# Nanobody design against a TfoX N-terminal domain-containing protein

The target was a TfoX N-terminal domain-containing protein from a Gammaproteobacteria bacterium.

Target sequence: MTISPGHEQFVEYVVDLSQVIGPVYSKRMFGGHGIFLEGVMFGLVFNSTLYFKVDSDSRERYVSRGLDPFSYERKGKTTNLNYYQAPEEVLDDLNHERLE

Starting nanobody, numbered sequentially along the chain: QVQLQESGGGLVQAGGSLTLSCAVSGLTTSDIIMGWFRQAPGKEREFVAAITWSDGTTYYTDSVKGRFTISRDNAKNTVFLQMNSLKPEDTAVYYCAAMSPWLTALRGRPRAYLYWGQGTQVTVSS

Predicted structure:
Amino acid sequence: MTISPGHEQFVEYVVDLSQVIGPVYSKRMFGGHGIFLEGVMFGLVFNSTLYFKVDSDSRERYVSRGLDPFSYERKGKTTNLNYYQAPEEVLDDLNHERLE
Amino acid sequence: QVQLQESGGGLVQAGGSLTLSCAVSGLTTSDIIMGWFRQAPGKEREFVAAITWSDGTTYYTDSVKGRFTISRDNAKNTVFLQMNSLKPEDTAVYYCAAMSPWLTALRGRPRAYLYWGQGTQVTVSS
């Protein structure tokens, strides 16, 4: 998959905003970028869209907001990675915390 | 702005019980994850338990499972930590903290919690 220039800029933006919670970094994976803190992958940026890792208990929080799951297709088979689209206000919230 | 204040700490004998409370104010968002952390002298702050405000989903570190219970009372804007079968090793300053419900994967990491109380001392004597 070819990563667009806008995607790379968005990854840098996400990583920069997330510094409020510590030394967040990114790694290429799943056709996009995984977002990590202290070795824990908590986010994924794919096609300039941010997704957060969910578990069985937190999934409904995303579904009730109409947020879509990330899915990964390989060899004609779709695999769900338990990541859901981050709500728009999360980036706004992180930006406010960074300015403190 | 979320503000947190712990209470209920004190001196208790081993085998005893204690309930900590965390008064929560300034909730202007739809949801939040509330956590309890503890820090013994000379040690790093460590995760104890967490609860999601809206649905009551709970998480515990292994060393407290079966002994501690986190709960919340939405009407009183209060989170509780019921501590039973206390051991001297549970002696620490206990902090309540809050983080975004959208970052659940980081619930065991103190750095992910952006709001913290002042702490309350729990001392368990042998």

All structures and effects on binding are a model's informed estimates, not measurements.

1. When p.Asp31Glu was introduced into the starting design, predicted binding was essentially unchanged. In CDR1, Asp31 had only grazed the target's Arg61, and the longer glutamate found no steady partner. The binder's Trp102 picked up target Arg65, but the starting design remained the incumbent.

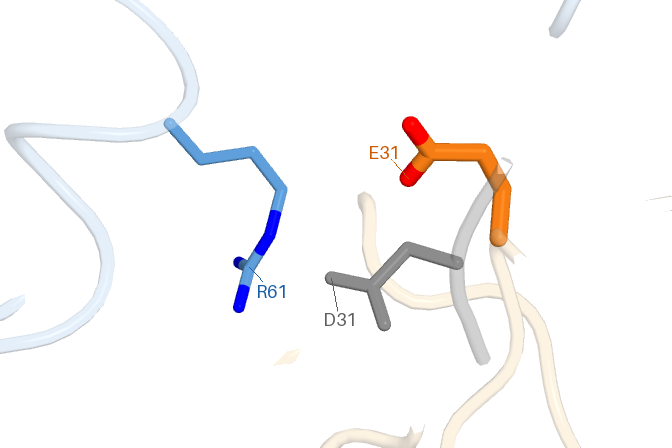
The p.Asp31Glu edit near target Arg61, with the old side chain gray, the new one orange and the target blue. The close-ups each come from a single predicted structure, whose polar contacts are dashed; only those that persist from model to model count as bonds in the text.

2. p.Arg109Gln + p.Arg111Asn appeared to improve predicted binding. Both CDR3 arginines had formed salt bridges with target Glu38. Gln109 kept the packing against target Val40, while Asn111 hydrogen-bonded to Glu38 and gave up target Pro23. The binder's Trp102 also reached target Arg65. The salt bridges seemed dispensable, though neither edit could be credited alone. This candidate became the incumbent.

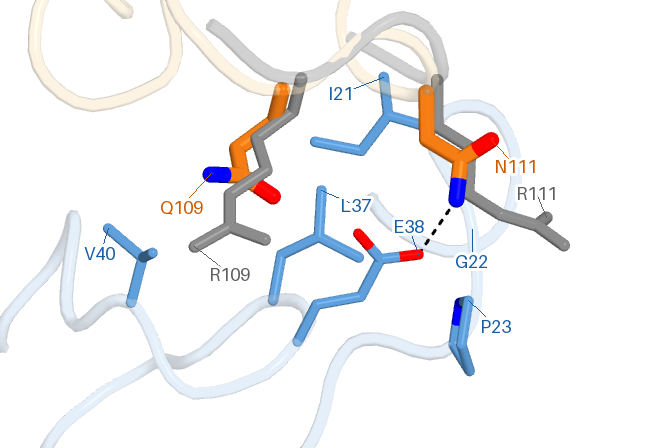
The p.Arg109Gln + p.Arg111Asn edits beside target Pro23, Glu38 and Val40.

3. In the p.Ser30Asp variant, the modelled interaction was preserved. Neither side chain at this CDR1 position touched the target steadily, which probably explained why the added charge mattered little. The edit was not kept.

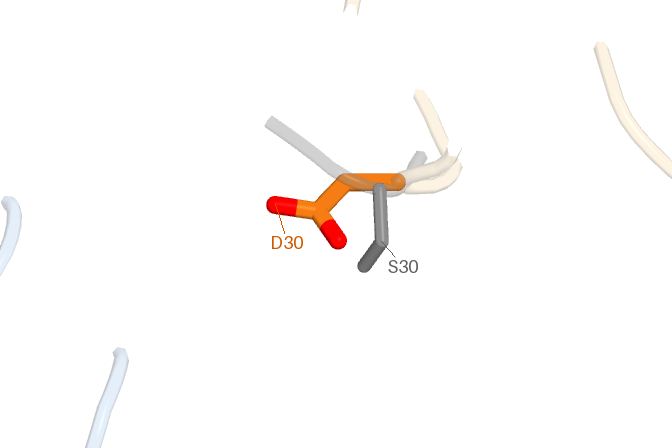
The p.Ser30Asp edit, with no target residue close enough to draw.

4. The predicted consequence of p.Thr52Tyr + p.Ala112Trp was greatly weakened binding. Thr52 in CDR2 had brushed target Arg61, and Ala112 in CDR3 had brushed target Ile21 and Leu37. With both enlarged, the binder could not be placed reliably. Either ring may have lacked room, and both edits were dropped.

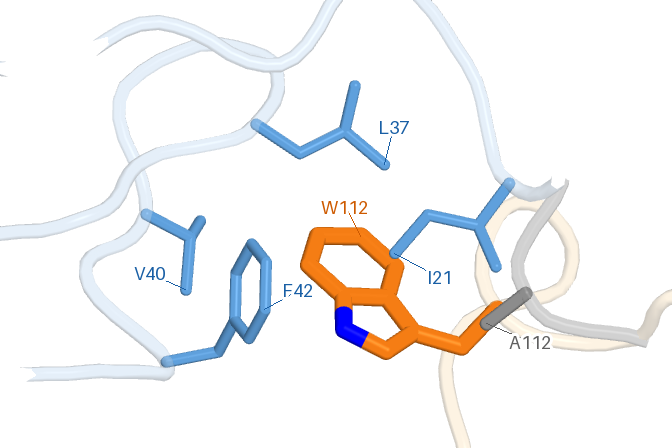
The p.Ala112Trp edit near target Ile21, Leu37, Val40 and Phe42.

5. When p.Leu114Phe + p.Tyr115Trp was introduced into the incumbent's CDR3, predicted binding fell sharply. Phe114 kept leucine's contacts with target Val20, Ile21 and Glu97 and added Leu94. Trp115, lacking tyrosine's hydroxyl, lost the hydrogen bond to Glu97, and the binder's Gln109 left target Val40. Those losses may have contributed, but the edits were not tested separately. Neither was kept.

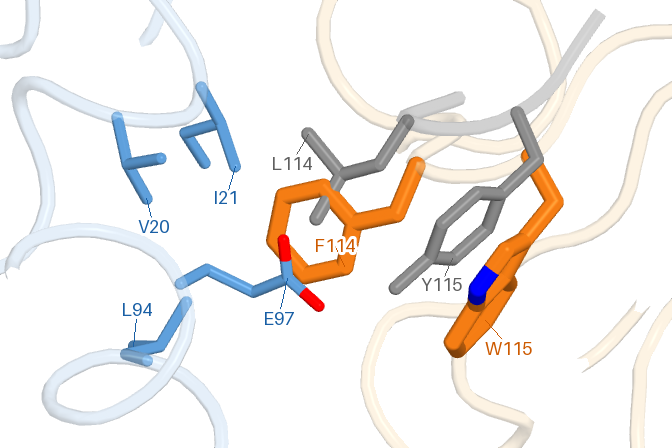
The p.Leu114Phe + p.Tyr115Trp edits beside target Val20, Ile21, Leu94 and Glu97.

6. p.Leu106Tyr appeared to impair predicted binding severely. Leu106 in CDR3 had rested on a hydrophobic patch formed by target Leu37, Val40 and Phe42. Tyrosine left the complex without a dependable model, perhaps because its rigid ring fitted the patch poorly. Leucine stayed.

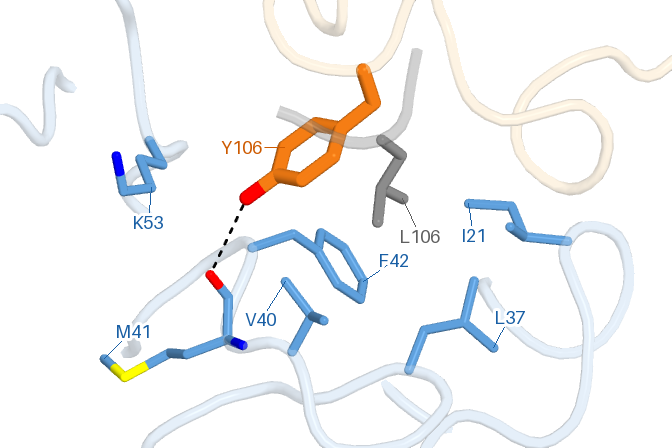
The p.Leu106Tyr edit among target Leu37, Val40 and Phe42.

7. In the p.Asn111Ser variant, the modelled interaction was strengthened. Asn111 had hydrogen-bonded to target Glu38, whereas serine bonded to the backbone of target Ile21. The short hydroxyl side chain may have suited a close approach to the main chain. The edit was carried forward.

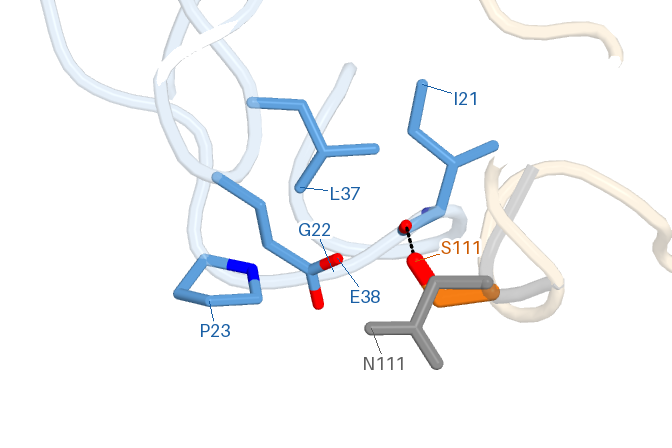
The p.Asn111Ser edit near target Ile21 and Glu38.

8. The predicted consequence of p.Asp55Ser was stronger binding. This CDR2 position traded a salt bridge with target Arg61 for a hydrogen bond to target Asp57. The binder's Thr57, Tyr59 and Gln109 gained hydrogen bonds to target Asp57, Asp55 and Glu38, respectively. Its Thr52, Trp102 and Thr104 lost their respective contacts with target Arg61, Phe52 and Ser58. Removing a negative charge probably helped CDR2 settle against the target's aspartates. This candidate became the incumbent.

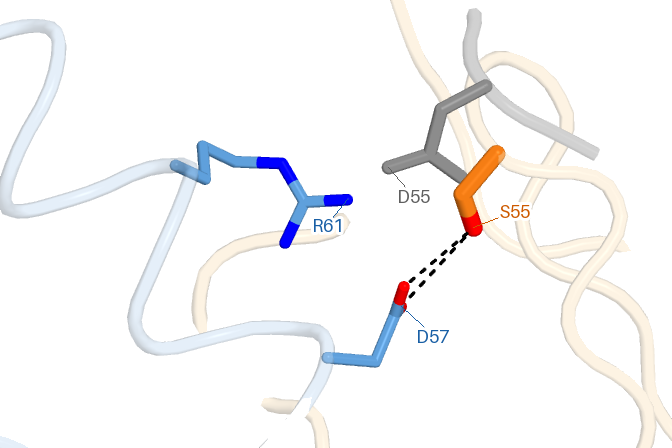
The p.Asp55Ser edit beside target Asp57 and Arg61.

9. When p.Ser30Asp was introduced into this newer incumbent, predicted binding was again about the same. The position still had no steady target partner with either side chain, and serine was retained.

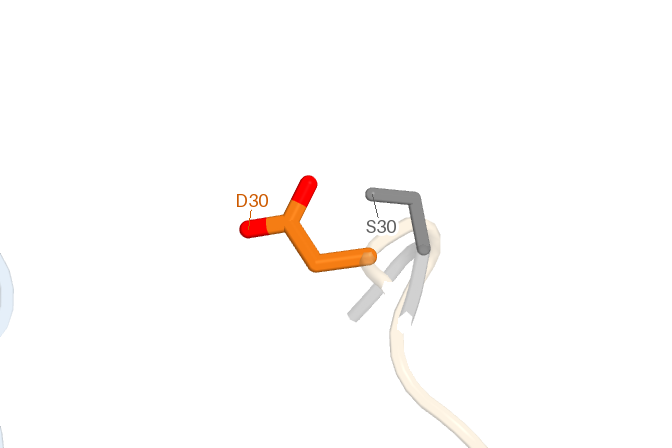
The p.Ser30Asp edit, with no target residue within drawing range.

10. p.Leu106Trp appeared to weaken predicted binding greatly. Tryptophan kept target Val40 and Phe42 but left Leu37 for Met41 and Lys53. The binder's Leu103 and Ala105 came off Phe42, and its Tyr59 lost the bond to target Asp55, which instead formed a salt bridge with binder Arg107. The bulky ring seemed to displace its neighbours, and the edit was discarded.

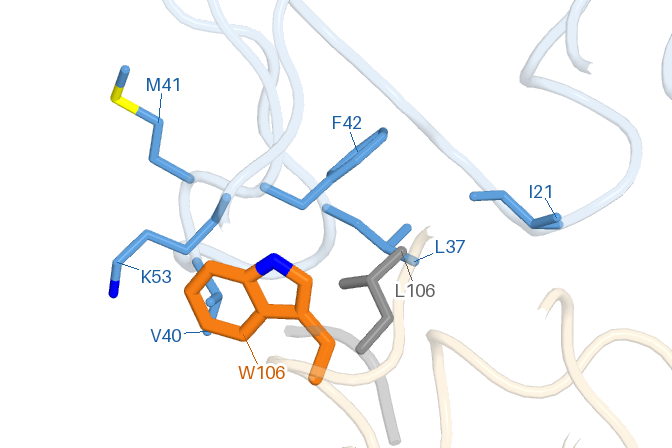
The p.Leu106Trp edit among target Leu37, Val40, Met41, Phe42 and Lys53.

11. In the p.Ser54Ala variant, the modelled interaction was maintained. Ser54 in CDR2 had made only glancing contact with target Arg61, and alanine made no steady contact. The hydroxyl apparently contributed little, and the incumbent stood.

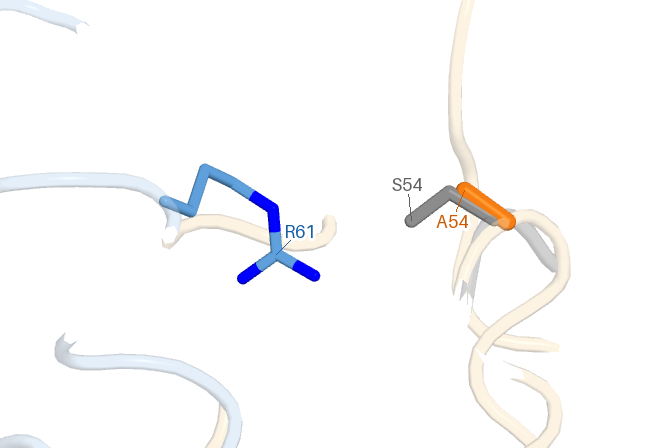
The p.Ser54Ala edit near target Arg61.

12. The predicted consequence of p.Thr52His was weaker binding. Thr52 had by then been hydrogen-bonding to target Asp57, while histidine merely skimmed Asp57 and Arg61. The binder's Pro101 also lost its backbone hydrogen bond to Arg61. A ring probably could not reproduce the geometry of the small hydroxyl side chain, and threonine stayed.

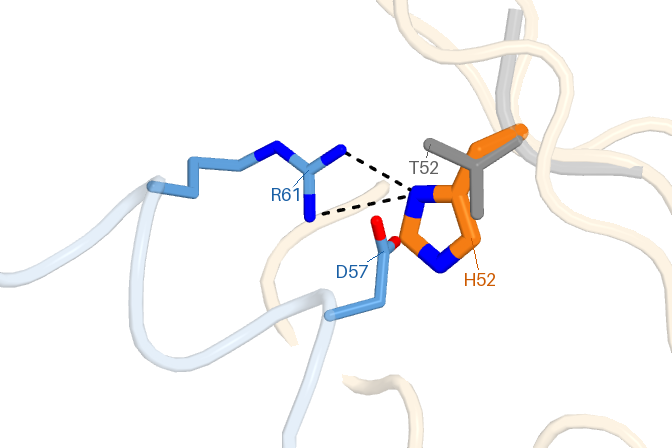
The p.Thr52His edit beside target Asp57 and Arg61.

13. When p.Thr57Tyr + p.Ala105Glu was introduced into the incumbent, predicted binding hardly changed. Tyr57 in CDR2 still packed against target Asp57, but its hydrogen bond moved from that residue to target Ser56. Glu105 in CDR3 lay against target Phe42 and Lys53 as alanine had, without forming a salt bridge to the lysine. The pair was not carried forward.

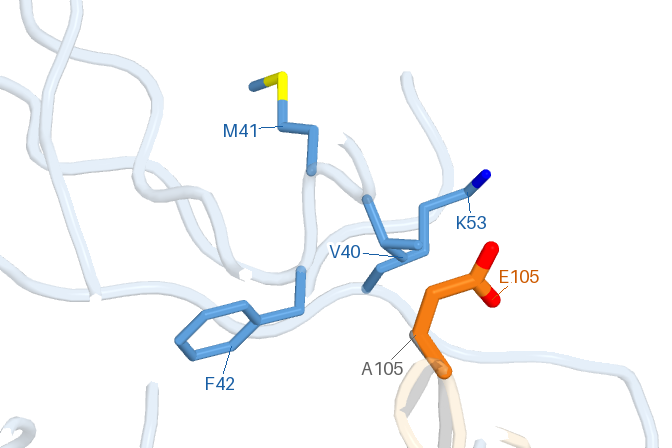
The p.Ala105Glu edit beside target Phe42 and Lys53.

14. p.Leu106Phe appeared to impair predicted binding badly. Like tryptophan, phenylalanine kept target Val40 and Phe42 but exchanged Leu37 for Lys53. The binder's Ser55 and Thr57 let go of target Asp57, which its Tyr59 now touched, while its Ala105 and Arg107 engaged target Asp55. The ring seemed to shift the binder enough to undo hydrogen bonds in CDR2. The edit was dropped.

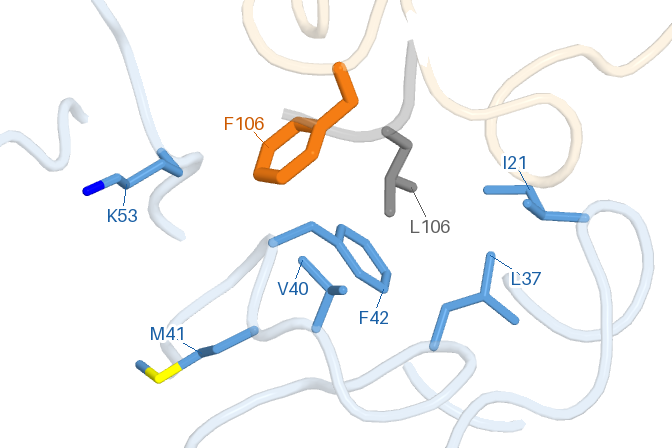
The p.Leu106Phe edit among target Leu37, Val40, Phe42 and Lys53.

15. In the p.Thr104Val variant, the modelled interaction became stronger. Thr104 in CDR3 had sat loosely by target Asp55, Ser58 and Arg61, whereas valine packed against Val54, Asp55 and Ser58. Swapping a hydroxyl for a methyl probably allowed closer packing at similar size. The binder's Asp31 and Leu114 gained contacts with target Arg61 and Leu94, respectively, and its Ser100 bonded to the backbone of target Leu99. Although binder Pro101 lost its backbone bond to Arg61, this candidate became the incumbent.

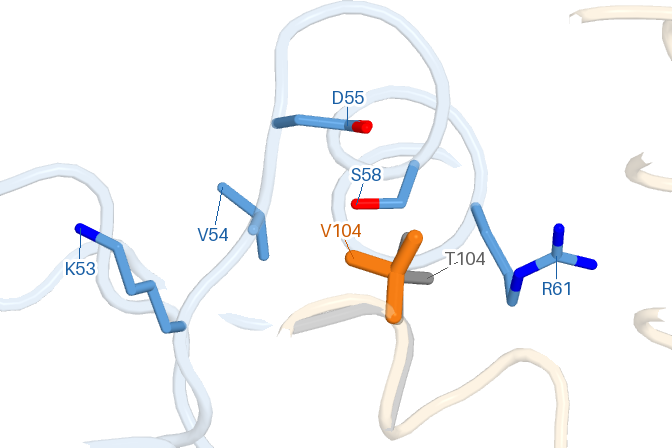
The p.Thr104Val edit beside target Val54, Asp55, Ser58 and Arg61.

16. The predicted consequence of p.Trp102Met was much weaker binding. Trp102 in CDR3 had spanned target Arg61, Tyr62, Arg65, Leu67, Pro87, Val90 and Glu100. Methionine retained only Arg61, Pro87 and Tyr62, including the backbone hydrogen bond to the tyrosine. The binder's Ser100, Leu114 and Tyr115 lost their respective contacts with target Leu99, Leu94 and Glu97, and new contacts with target Asp57 and Arg98 did not compensate. The slender chain probably could not fill the space of the broad indole, so tryptophan stayed.

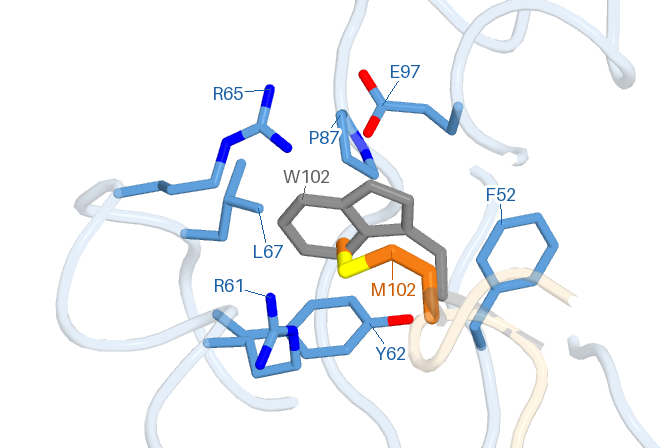
The p.Trp102Met edit among target Arg61, Tyr62, Arg65, Leu67 and Pro87.

17. When p.Leu106Phe was introduced into the incumbent carrying Val104, predicted binding dropped steeply. Leucine had still covered target Leu37, Val40 and Phe42, while phenylalanine this time yielded no trustworthy arrangement of the complex. This was consistent with a patch ill suited to aromatic rings, and the edit was not kept.

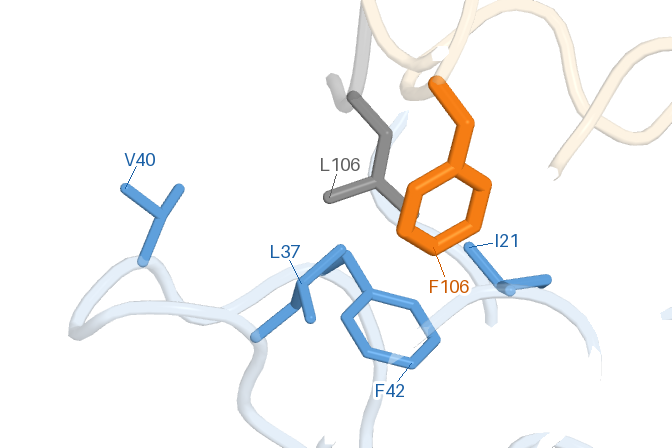
The p.Leu106Phe edit near target Ile21, Leu37, Val40 and Phe42.

The best design overall was candidate 15, carrying p.Asp55Ser + p.Thr104Val + p.Arg109Gln + p.Arg111Ser relative to the start. Its interface was modelled with confidence, and its predicted binding was far better than the starting design's.

Final sequence: QVQLQESGGGLVQAGGSLTLSCAVSGLTTSDIIMGWFRQAPGKEREFVAAITWSSGTTYYTDSVKGRFTISRDNAKNTVFLQMNSLKPEDTAVYYCAAMSPWLVALRGQPSAYLYWGQGTQVTVSS

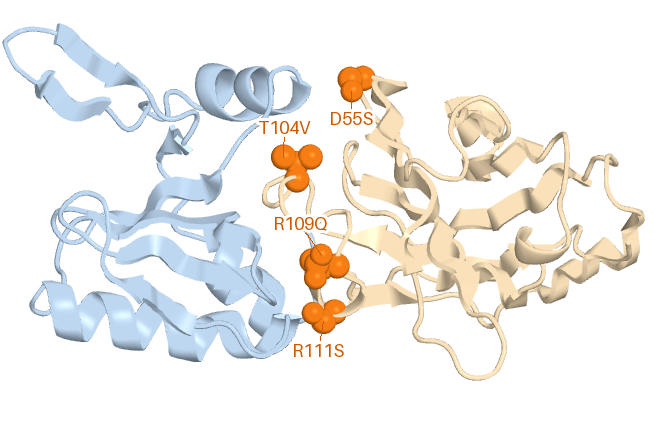
The final complex, with the target pale blue, the binder pale orange and the side chains that differ from the start as orange spheres.

The predictions favored a hydrophobic CDR3 core with side chains matched to each site. Binder position 102 needed the breadth of tryptophan against the target surface around Arg61, Tyr62 and Pro87. Position 106 needed leucine on target Leu37, Val40 and Phe42, and valine suited position 104. The binder's Leu103 and Ala105 also covered Phe42, while its Leu114 and Tyr115 lay against target Leu99.

Around that core, the predictions favored neutral hydrogen-bonding residues. Binder Thr52, Ser55 and Thr57 suited the area around target Asp57, with binder Tyr59 bonding to target Asp55. Binder Gln109 bonded to target Glu38, and binder Ser111 to the backbone of target Ile21. The edits tried at binder positions 30, 31 and 54 made little difference.

The predictions argued against aromatic rings at binder position 106, methionine at 102, histidine at 52 and aspartate at 55. They also disfavored the paired enlargements at 52 and 112 and at 114 and 115, and gave no reason to keep a salt bridge for its own sake.